Mutating a minibinder against an actinomycete globin

The site on this globin from Actinomycetota posed a problem of mixed chemistry. Its largely helical surface set aromatic and aliphatic side chains among arginines, histidines and glutamines, so a binder had to cover greasy patches without stranding the polar groups beside them.

Target sequence: MPSSPGCWKTFGEVQADEMQRFGYPPAHRLVVDAYMAQHPGDGSDRRDRQSVFVHLVGLCAVLEGGLAHSHATQVLRRVVQRQDDFPTVKRTLRPGQLSVLHMLGAADAADYERRAGEWATAVWDSWSTQHELIGATLHAVLGGARS

Starting binder, 67 residues: SRKLTKDEVEKIAKKAKKIEDKIAILEYMKKNGMTLFLHEVLKMLGPGKSAEEVNKLIKVYQKLMPN

Predicted starting complex, target first:
């Protein structure tokens, strides 16, 4: 689904608030990946498909793989370097899905981290039919193809 | 003519106060093949930016960088 004007504005507010209140918190990557994976554009061109795929690998690396931010970023670079073409990925639609609105009004850094984890997990789960593909891509990059 | 590393340019971008200066540095990075993911660009904001300034930077990123 493309971003609505309200979601786009809210994302800017969340990012500004994050930087002002928390600096560069551990959840920063999760918040960005969750937003981009939830707003994949119209999916009509290769760049949109690459973006969705990359952000899904980012979610998998952190949520399933437990990778640190810098290591996850290196994995994403390897994915982009390794693949000239990105498969079409299909989303499982989930009514009532959490959105960037879930990030508003966090009481403190711990609450922000908790909310980010909840939202990112919900987004990742909405891509459940792609978990095997994304997981296999992550493992291949981490193992240098087959190790 | 010493060439700046990607890390050095990122530090300069973070220290720049004005959003317009951060945008100019992002344009320099694109010209020099220093590609960034969105989360890396947003790390450069630092505190004290409005939501409008954040979204302006994201729009420039989307025009400059392949997703």
């Amino acid at each position: 689904m493309p971003s609505s004007p309200g979601c786009w504005k809210t994302f800017g507010e969340v990012q500004a608030d994050e930087m002002q209140r928390f600096g560069y918190p551990p959840a920063h990557r999760l918040v960005v990946d969750a937003y981009m994976a939830q707003h994949p554009g119209d999916g009509s061109d290769r760049r949109d498909r690459q973006s969705v795929f990359v952000h899904l690998v980012g979610l998998c690396a952190v949520l399933e793989g437990g990778l640190a931010h810098s290591h996850a970023t290196q994995v994403l670079r390897r994915v982009v370097q390794r693949q000239d073409d990105f498969p079409t990925v299909k989303r499982t639609l989930r009514p009532g899905q959490l959105s960037v609105l879930h990030m508003l009004g966090a009481a403190d850094a711990a609450d922000y981290e908790r909310r980010a984890g909840e939202w990112a997990t919900a987004v990742w789960d909405s891509w459940s039919t792609q978990h095997e593909l994304i997981g296999a891509t992550l493992h291949a990059v981490l193992g240098g193809a087959r190790s | 003519s010493r060439k700046l590393t990607k890390d050095e340019v990122e530090k300069i971008a973070k220290k720049a106060k004005k959003i317009e200066d951060k945008i100019a540095i992002l344009e320099y990075m694109k010209k020099n093949g220093m590609t960034l993911f969105l989360h890396e660009v947003l790390k450069m904001l630092g505190p004290g930016k409005s939501a409008e300034e954040v979204n302006k930077l994201i729009k420039v990123y989307q025009k400059l960088m392949p997703n």

All structures and binding effects here are model predictions, and none should be taken as an experimental finding. Each round mutated the best binder so far, called the reference, and was compared with it.

1. The first round tried Gln62→Met in the binder's fourth helix, where the glutamine only grazed the target's Trp8. Verdict: a predicted gain. The methionine lay against the target's Met36, and a flexible nonpolar side chain probably suited that neighbor better than an amide did. The mutation was carried forward.

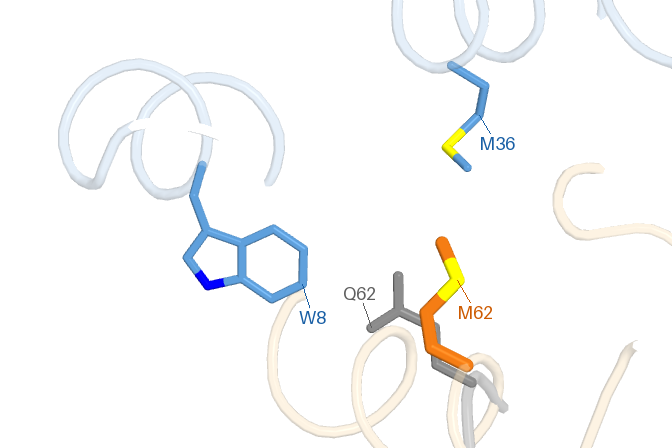
Gln62→Met beside the target's Trp8 and Met36, with the old side chain in gray, the new one in orange and target residues in blue. Throughout, dashed lines are the polar contacts of just the one model drawn; the text goes by what most predictions agree on, which may be fewer bonds.

2. Glu40→Tyr/Leu42→His changed two residues of the third helix. Glu40 had formed a salt bridge with the target's Arg77, and Leu42 had rested against its Phe11, Gln15 and His28. Owing to the pair, the modelled complex weakened sharply, and the binder could not be placed reliably. Removing the charge pair or making a packing residue polar could each have been responsible.

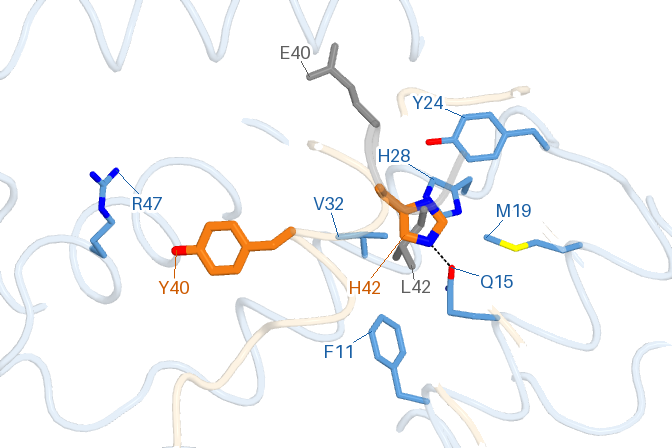
Glu40→Tyr/Leu42→His, with target residues including Phe11, Gln15, Tyr24 and His28.

3. Leu42→Thr/Lys49→Ala altered the same leucine and a loop lysine at the edge of the target's Ala16. This variant was predicted to be a weaker binder than the reference. Thr42 hydrogen-bonded to the target's His28 but gave up the leucine's packing, while Ala49 stayed peripheral. Elsewhere, binder Met62 reached the target's Trp8 and binder Pro47 left its Gln20. A hydrogen bond may have been poor payment for nonpolar contact, though the two mutations were not separated.

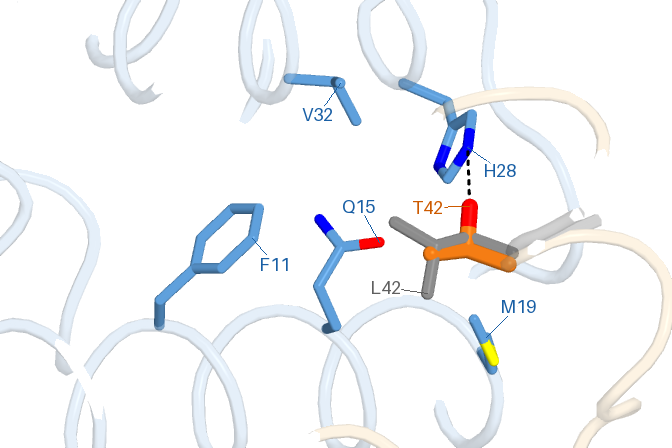
Leu42→Thr among the target's Phe11, Gln15, Met19, His28 and Val32.

4. Glu40→Phe, on its own, replaced the acidic partner of the target's Arg77. The variant was a far worse binder than the reference in the prediction, and no dependable docked structure emerged. Both aromatic replacements at this position had now gone with a large loss, suggesting that the arginine needed a carboxylate or that a ring did not fit.

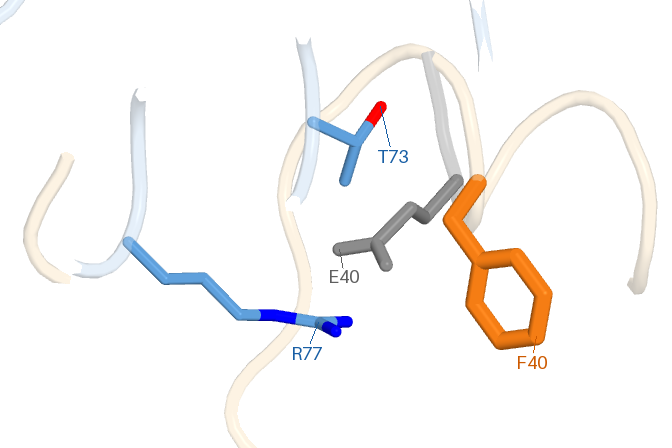
Glu40→Phe near the target's Thr73 and Arg77.

5. Thr35→Glu/Leu38→Lys changed a loop threonine with no steady target contact and a third-helix leucine that lay against the target's Val32 and Met36. Predicted binding was severely impaired. Lys38 kept Met36, left Val32 and hydrogen-bonded to the target's Ser51, while Glu35 just brushed its Arg77. Binder Phe37 also slipped off the target's Val80. These modest shifts neither explained so large a loss nor assigned it to one mutation.

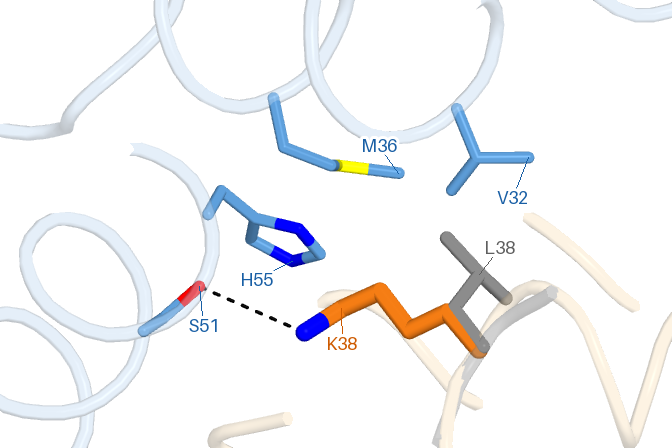
Leu38→Lys with the target's Val32, Met36, Ser51 and His55.

6. Ser50→Leu enlarged a residue in the loop before the fourth helix, where the serine had only skimmed the target's Ala16. Verdict: a large predicted loss. The model found no trustworthy placement for the binder. With so little direct contact at stake, the serine may have mattered for the shape of the binder itself, since small polar residues often cap the start of a helix.

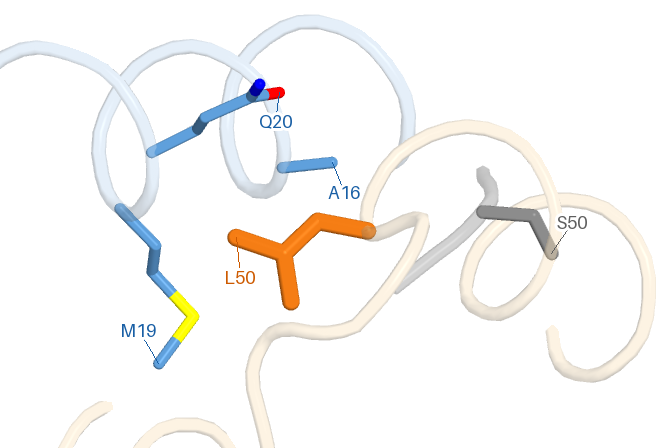
Ser50→Leu near the target's Ala16, Met19 and Gln20.

7. Phe37→Thr/Leu45→Asn replaced two hydrophobic residues. Phe37 had reached from a loop to the target's Val54, Thr73, Leu76, Arg77 and Val80, and Leu45, in the third helix, had touched its Met19. With both mutations, the computed complex weakened greatly and its arrangement became uncertain. Small polar side chains presumably could not cover those surfaces. Phe37 had the broader footprint, but its share of the loss was not isolated.

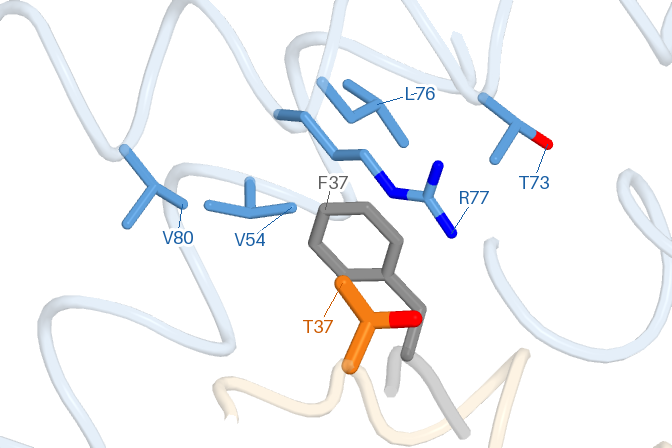
Phe37→Thr against the target's Val54, Thr73, Leu76, Arg77 and Val80.

8. His39→Tyr changed a third-helix residue that lay against the target's Arg29, Val32 and Thr73, hydrogen-bonded to Thr73 and made a backbone hydrogen bond to its His28. The variant was predicted to bind much more weakly than the reference. The binder docked differently, with Tyr39 hydrogen-bonded to the target's Glu18 and touching its Tyr24 and His28. The longer phenol probably could not fit where the compact imidazole had supplied both packing and polarity.

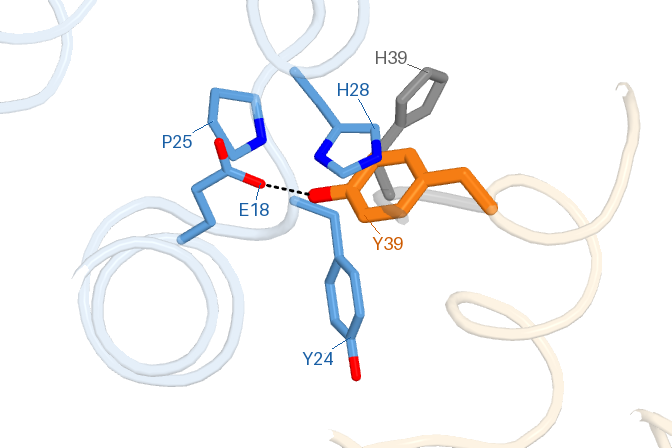
His39→Tyr with the target's Glu18, Tyr24, Pro25 and His28, the old binder laid onto the new pose.

9. Lys43→Arg exchanged basic residues in the third helix, where the lysine leaned on the target's Tyr24. The variant was about as good a binder as the reference in the model. Arginine kept that contact, plausibly because either long side chain could lie along the ring. Binder Met62 gained a backbone hydrogen bond to the target's Arg47 and binder Asn67 touched its Ser51, with no net benefit. Lys43 was retained.

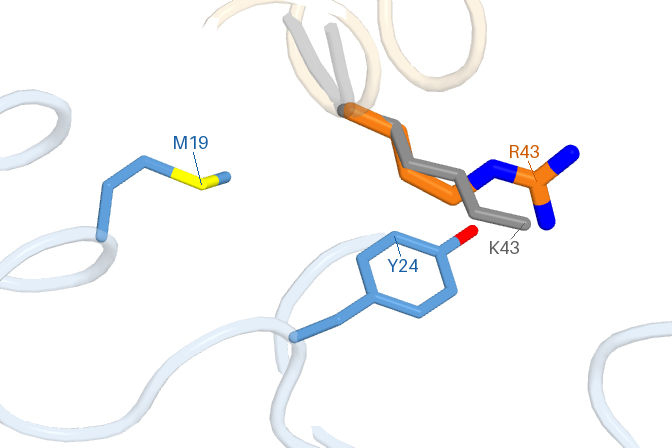
Lys43→Arg beside the target's Met19 and Tyr24.

10. Ile58→Lys put a charge in the fourth helix, where the isoleucine had sat against the target's Trp8 and Phe11. Computed binding was heavily impaired. The lysine still touched both rings and even added a hydrogen bond to the Trp8 backbone. The likely cost was drawing a charged amine out of water into an aromatic patch with no acidic partner.

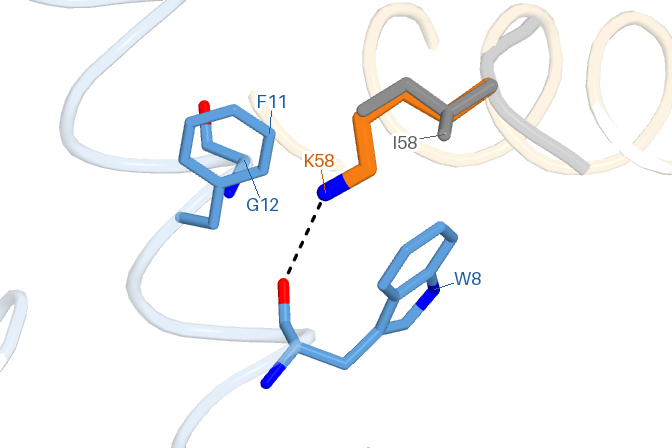
Ile58→Lys with the target's Trp8, Phe11 and Gly12.

11. Leu38→Ile moved the branch point of the side chain that contacted the target's Val32 and Met36. Verdict: a predicted loss. Isoleucine held Met36 but no longer reached Val32. Branching next to the backbone apparently surrendered one contact and offered nothing in exchange.

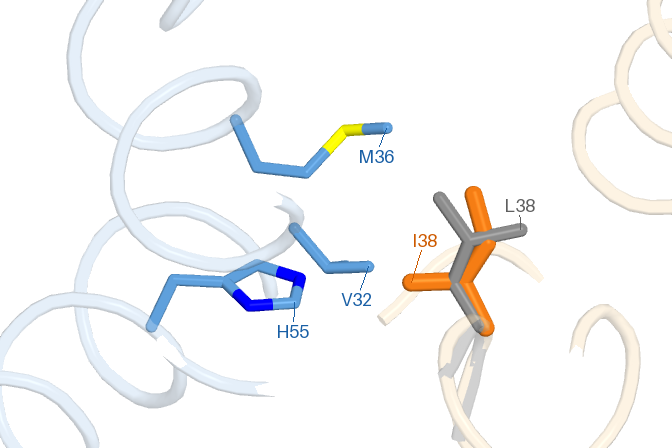
Leu38→Ile with the target's Val32, Met36 and His55.

12. Leu38→Lys, this time alone, again replaced the leucine against the target's Val32 and Met36. Owing to this mutation, the modelled complex strengthened, and the variant became the reference. Lysine also left Val32, but it kept Met36 and hydrogen-bonded to the target's Ser51 and His55, the latter a bond absent in round 5. Its hydrocarbon stem probably stood in for leucine while its amine reached polar partners. Binder Pro66 gained contact with the target's Gln50 and a backbone hydrogen bond with Ser51, although binder Ile58 and Met62 lost the target's Phe11 and Met36, respectively.

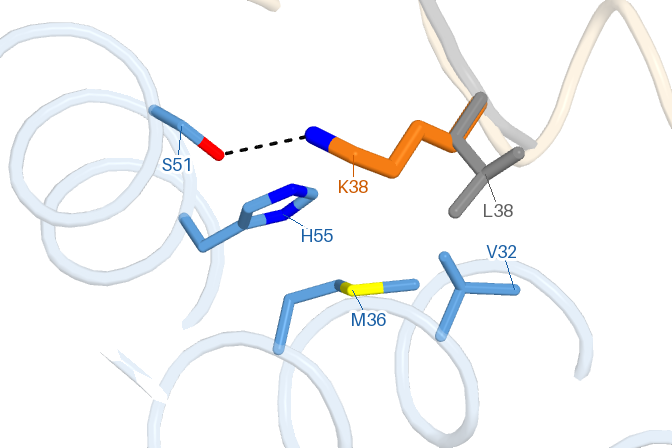
Leu38→Lys among the target's Val32, Met36, Ser51 and His55.

13. Leu42→Ile altered a leucine that now lay against the target's Gln15 and His28 and made a backbone hydrogen bond to its Tyr24. The variant was predicted to be a far weaker binder than the reference. Isoleucine kept both packing partners but lacked the backbone bond. Its different branching may have disturbed the local fit, though the contacts hardly accounted for a drop this large.

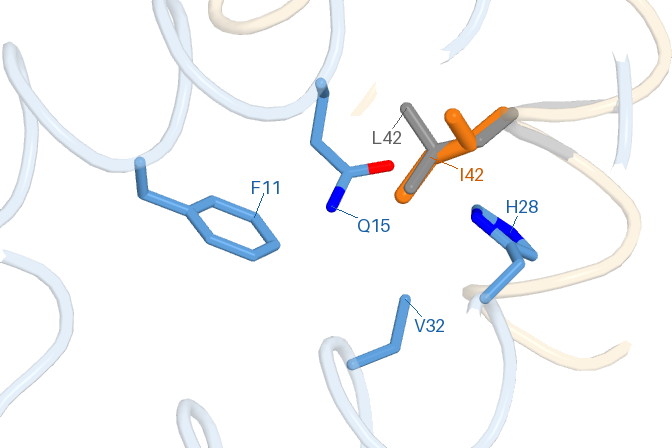
Leu42→Ile with the target's Phe11, Gln15, His28 and Val32.

14. Ser50→Thr added one methyl group to the loop serine on the fringe of the target's Ala16. The result was a much worse binder than the reference in the prediction. Threonine made the same faint contact, so the interface offered no explanation. Together with round 6, this suggested that the loop had little tolerance for extra bulk here, even with the hydroxyl kept.

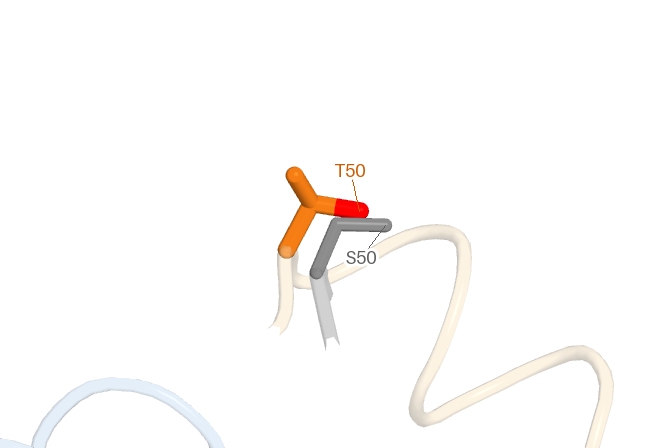
Ser50→Thr, with no target residue close enough to be drawn.

15. Leu42→Ala trimmed to a methyl group the side chain that met the target's Gln15 and His28. Predicted binding was badly impaired, and the binder's position could no longer be assigned with confidence. Alanine favors helices, so missing side-chain volume was a likelier cause than a damaged helix.

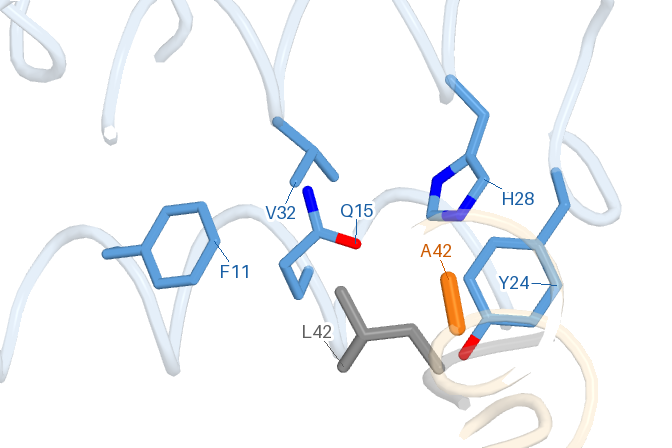
Leu42→Ala with the target's Phe11, Gln15, Tyr24, His28 and Val32, the variant laid onto the earlier design's pose.

16. Leu42→Ile/Lys59→Glu combined the mutation of round 13 with a charge reversal in the fourth helix, where Lys59 had rested against the target's Trp8. Verdict: neutral in the prediction. Glu59 kept that contact and added a hydrogen bond to Trp8, while Ile42 touched the target's Phe11 as well as Gln15 and His28. Since Leu42→Ile alone had cost so much, Glu59 appeared to compensate, perhaps by steadying the binder against the tryptophan. Neither mutation was carried forward.

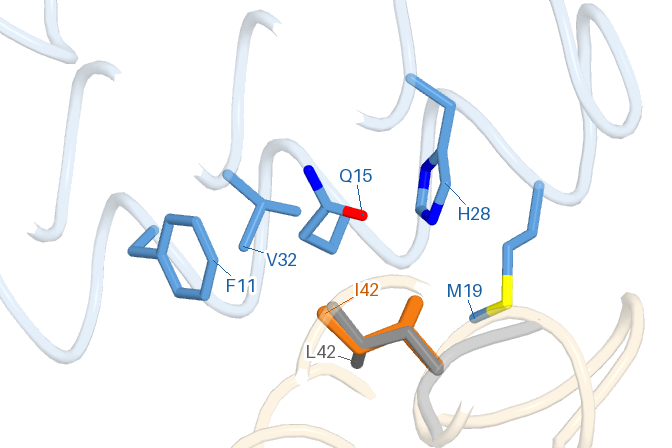
Leu42→Ile among the target's Phe11, Gln15, Met19, His28 and Val32.

17. Pro66→Lys changed the binder's tail, where the proline nestled against the target's Arg47 and Gln50 and shared a backbone hydrogen bond with its Ser51. With this mutation, the computed complex weakened markedly. Lys66 formed a salt bridge with the target's Asp45 instead, and binder Leu42 regained the target's Phe11. However, binder Lys38, Lys63 and Asn67 lost their hydrogen bonds to the target's His55, Arg47 and Gln50, respectively. The rigid proline had probably held the tail in register for this network.

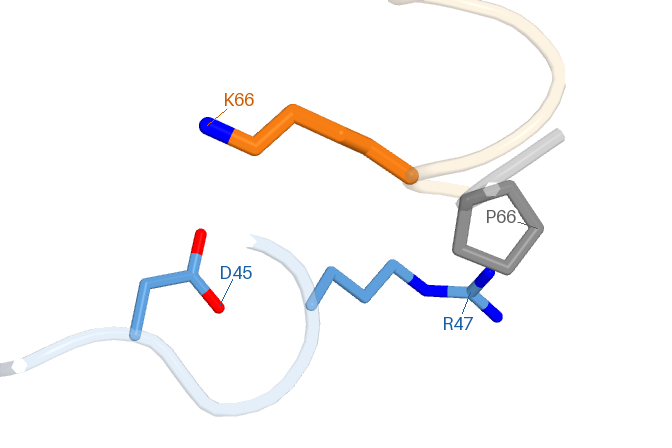
Pro66→Lys with the target's Asp45 and Arg47, the old binder laid onto the new pose.

18. Thr35→Glu/Lys49→Leu changed two loop residues. Thr35 by now made a backbone hydrogen bond to the target's Arg77, and Lys49 only grazed its Ala16. The variant was predicted to be a stronger binder than the reference, and both mutations were kept. Glu35 and Leu49 made only glancing contact with Arg77 and Ala16, respectively, which left the gain unexplained. An acid near the arginine may have helped, but Glu35 had also been part of the loss in round 5, and neither mutation was tried alone.

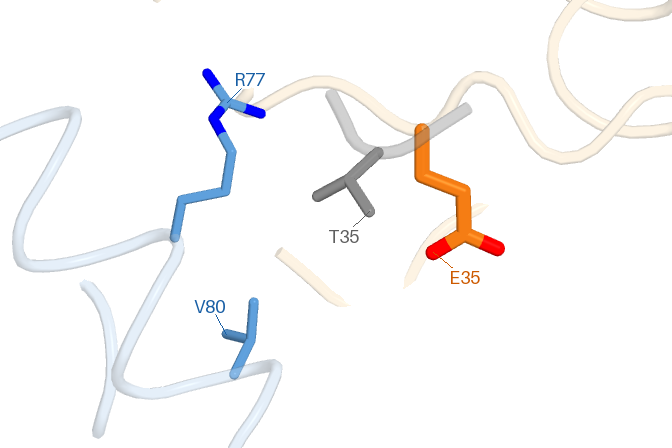
Thr35→Glu near the target's Arg77 and Val80.

The best design overall was that of round 18, carrying Thr35→Glu/Leu38→Lys/Lys49→Leu/Gln62→Met. It was predicted to bind far better than the starting binder, with a confidently modelled interface. Its Met62 had shifted from its first position and now touched the target's Met1, with a backbone hydrogen bond to the target's Arg47.

Final binder: SRKLTKDEVEKIAKKAKKIEDKIAILEYMKKNGMELFKHEVLKMLGPGLSAEEVNKLIKVYMKLMPN

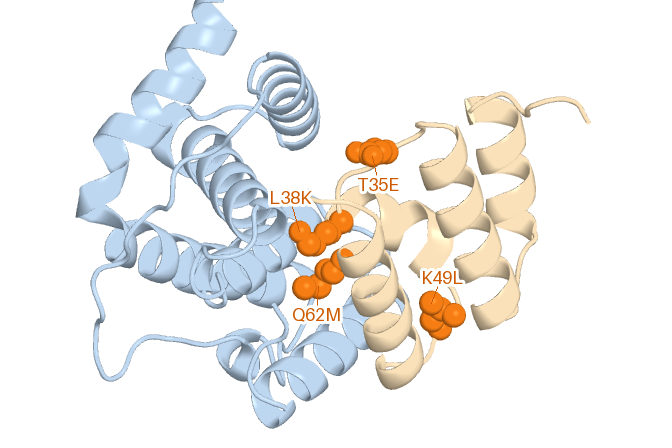
The whole final complex, with the target in pale blue, the binder in pale orange and the side chains that differ from the start as orange spheres.

For this target, the predictions favored an interface centered on binder positions 37 to 42, each with its own chemistry. Phenylalanine at 37 covered the target's Val54, Thr73, Leu76 and Arg77, although it was only replaced as part of a pair. Lysine at 38 combined a nonpolar stem against the target's Met36 with an amine for its Ser51 and His55. Histidine at 39 fitted among the target's Arg29, Val32 and Thr73, glutamate at 40 paired with its Arg77, and leucine at 42 filled the space by its Gln15 and His28. Around this center, the models preferred an uncharged hydrophobe at 58 against the target's Trp8, methionine at 62, serine at 50 and proline at 66, and accepted lysine or arginine at 43.

The predictions argued against tyrosine at 39, aromatic rings at 40, a smaller side chain at 42, extra bulk at 50 and a positive charge at 58. Isoleucine was no safe substitute for leucine at 38 or 42, and was tolerated at 42 only alongside Glu59. A new hydrogen bond or salt bridge was not enough in itself, and the polar mutation most clearly favored, Lys38, added its bonds while keeping part of the old packing.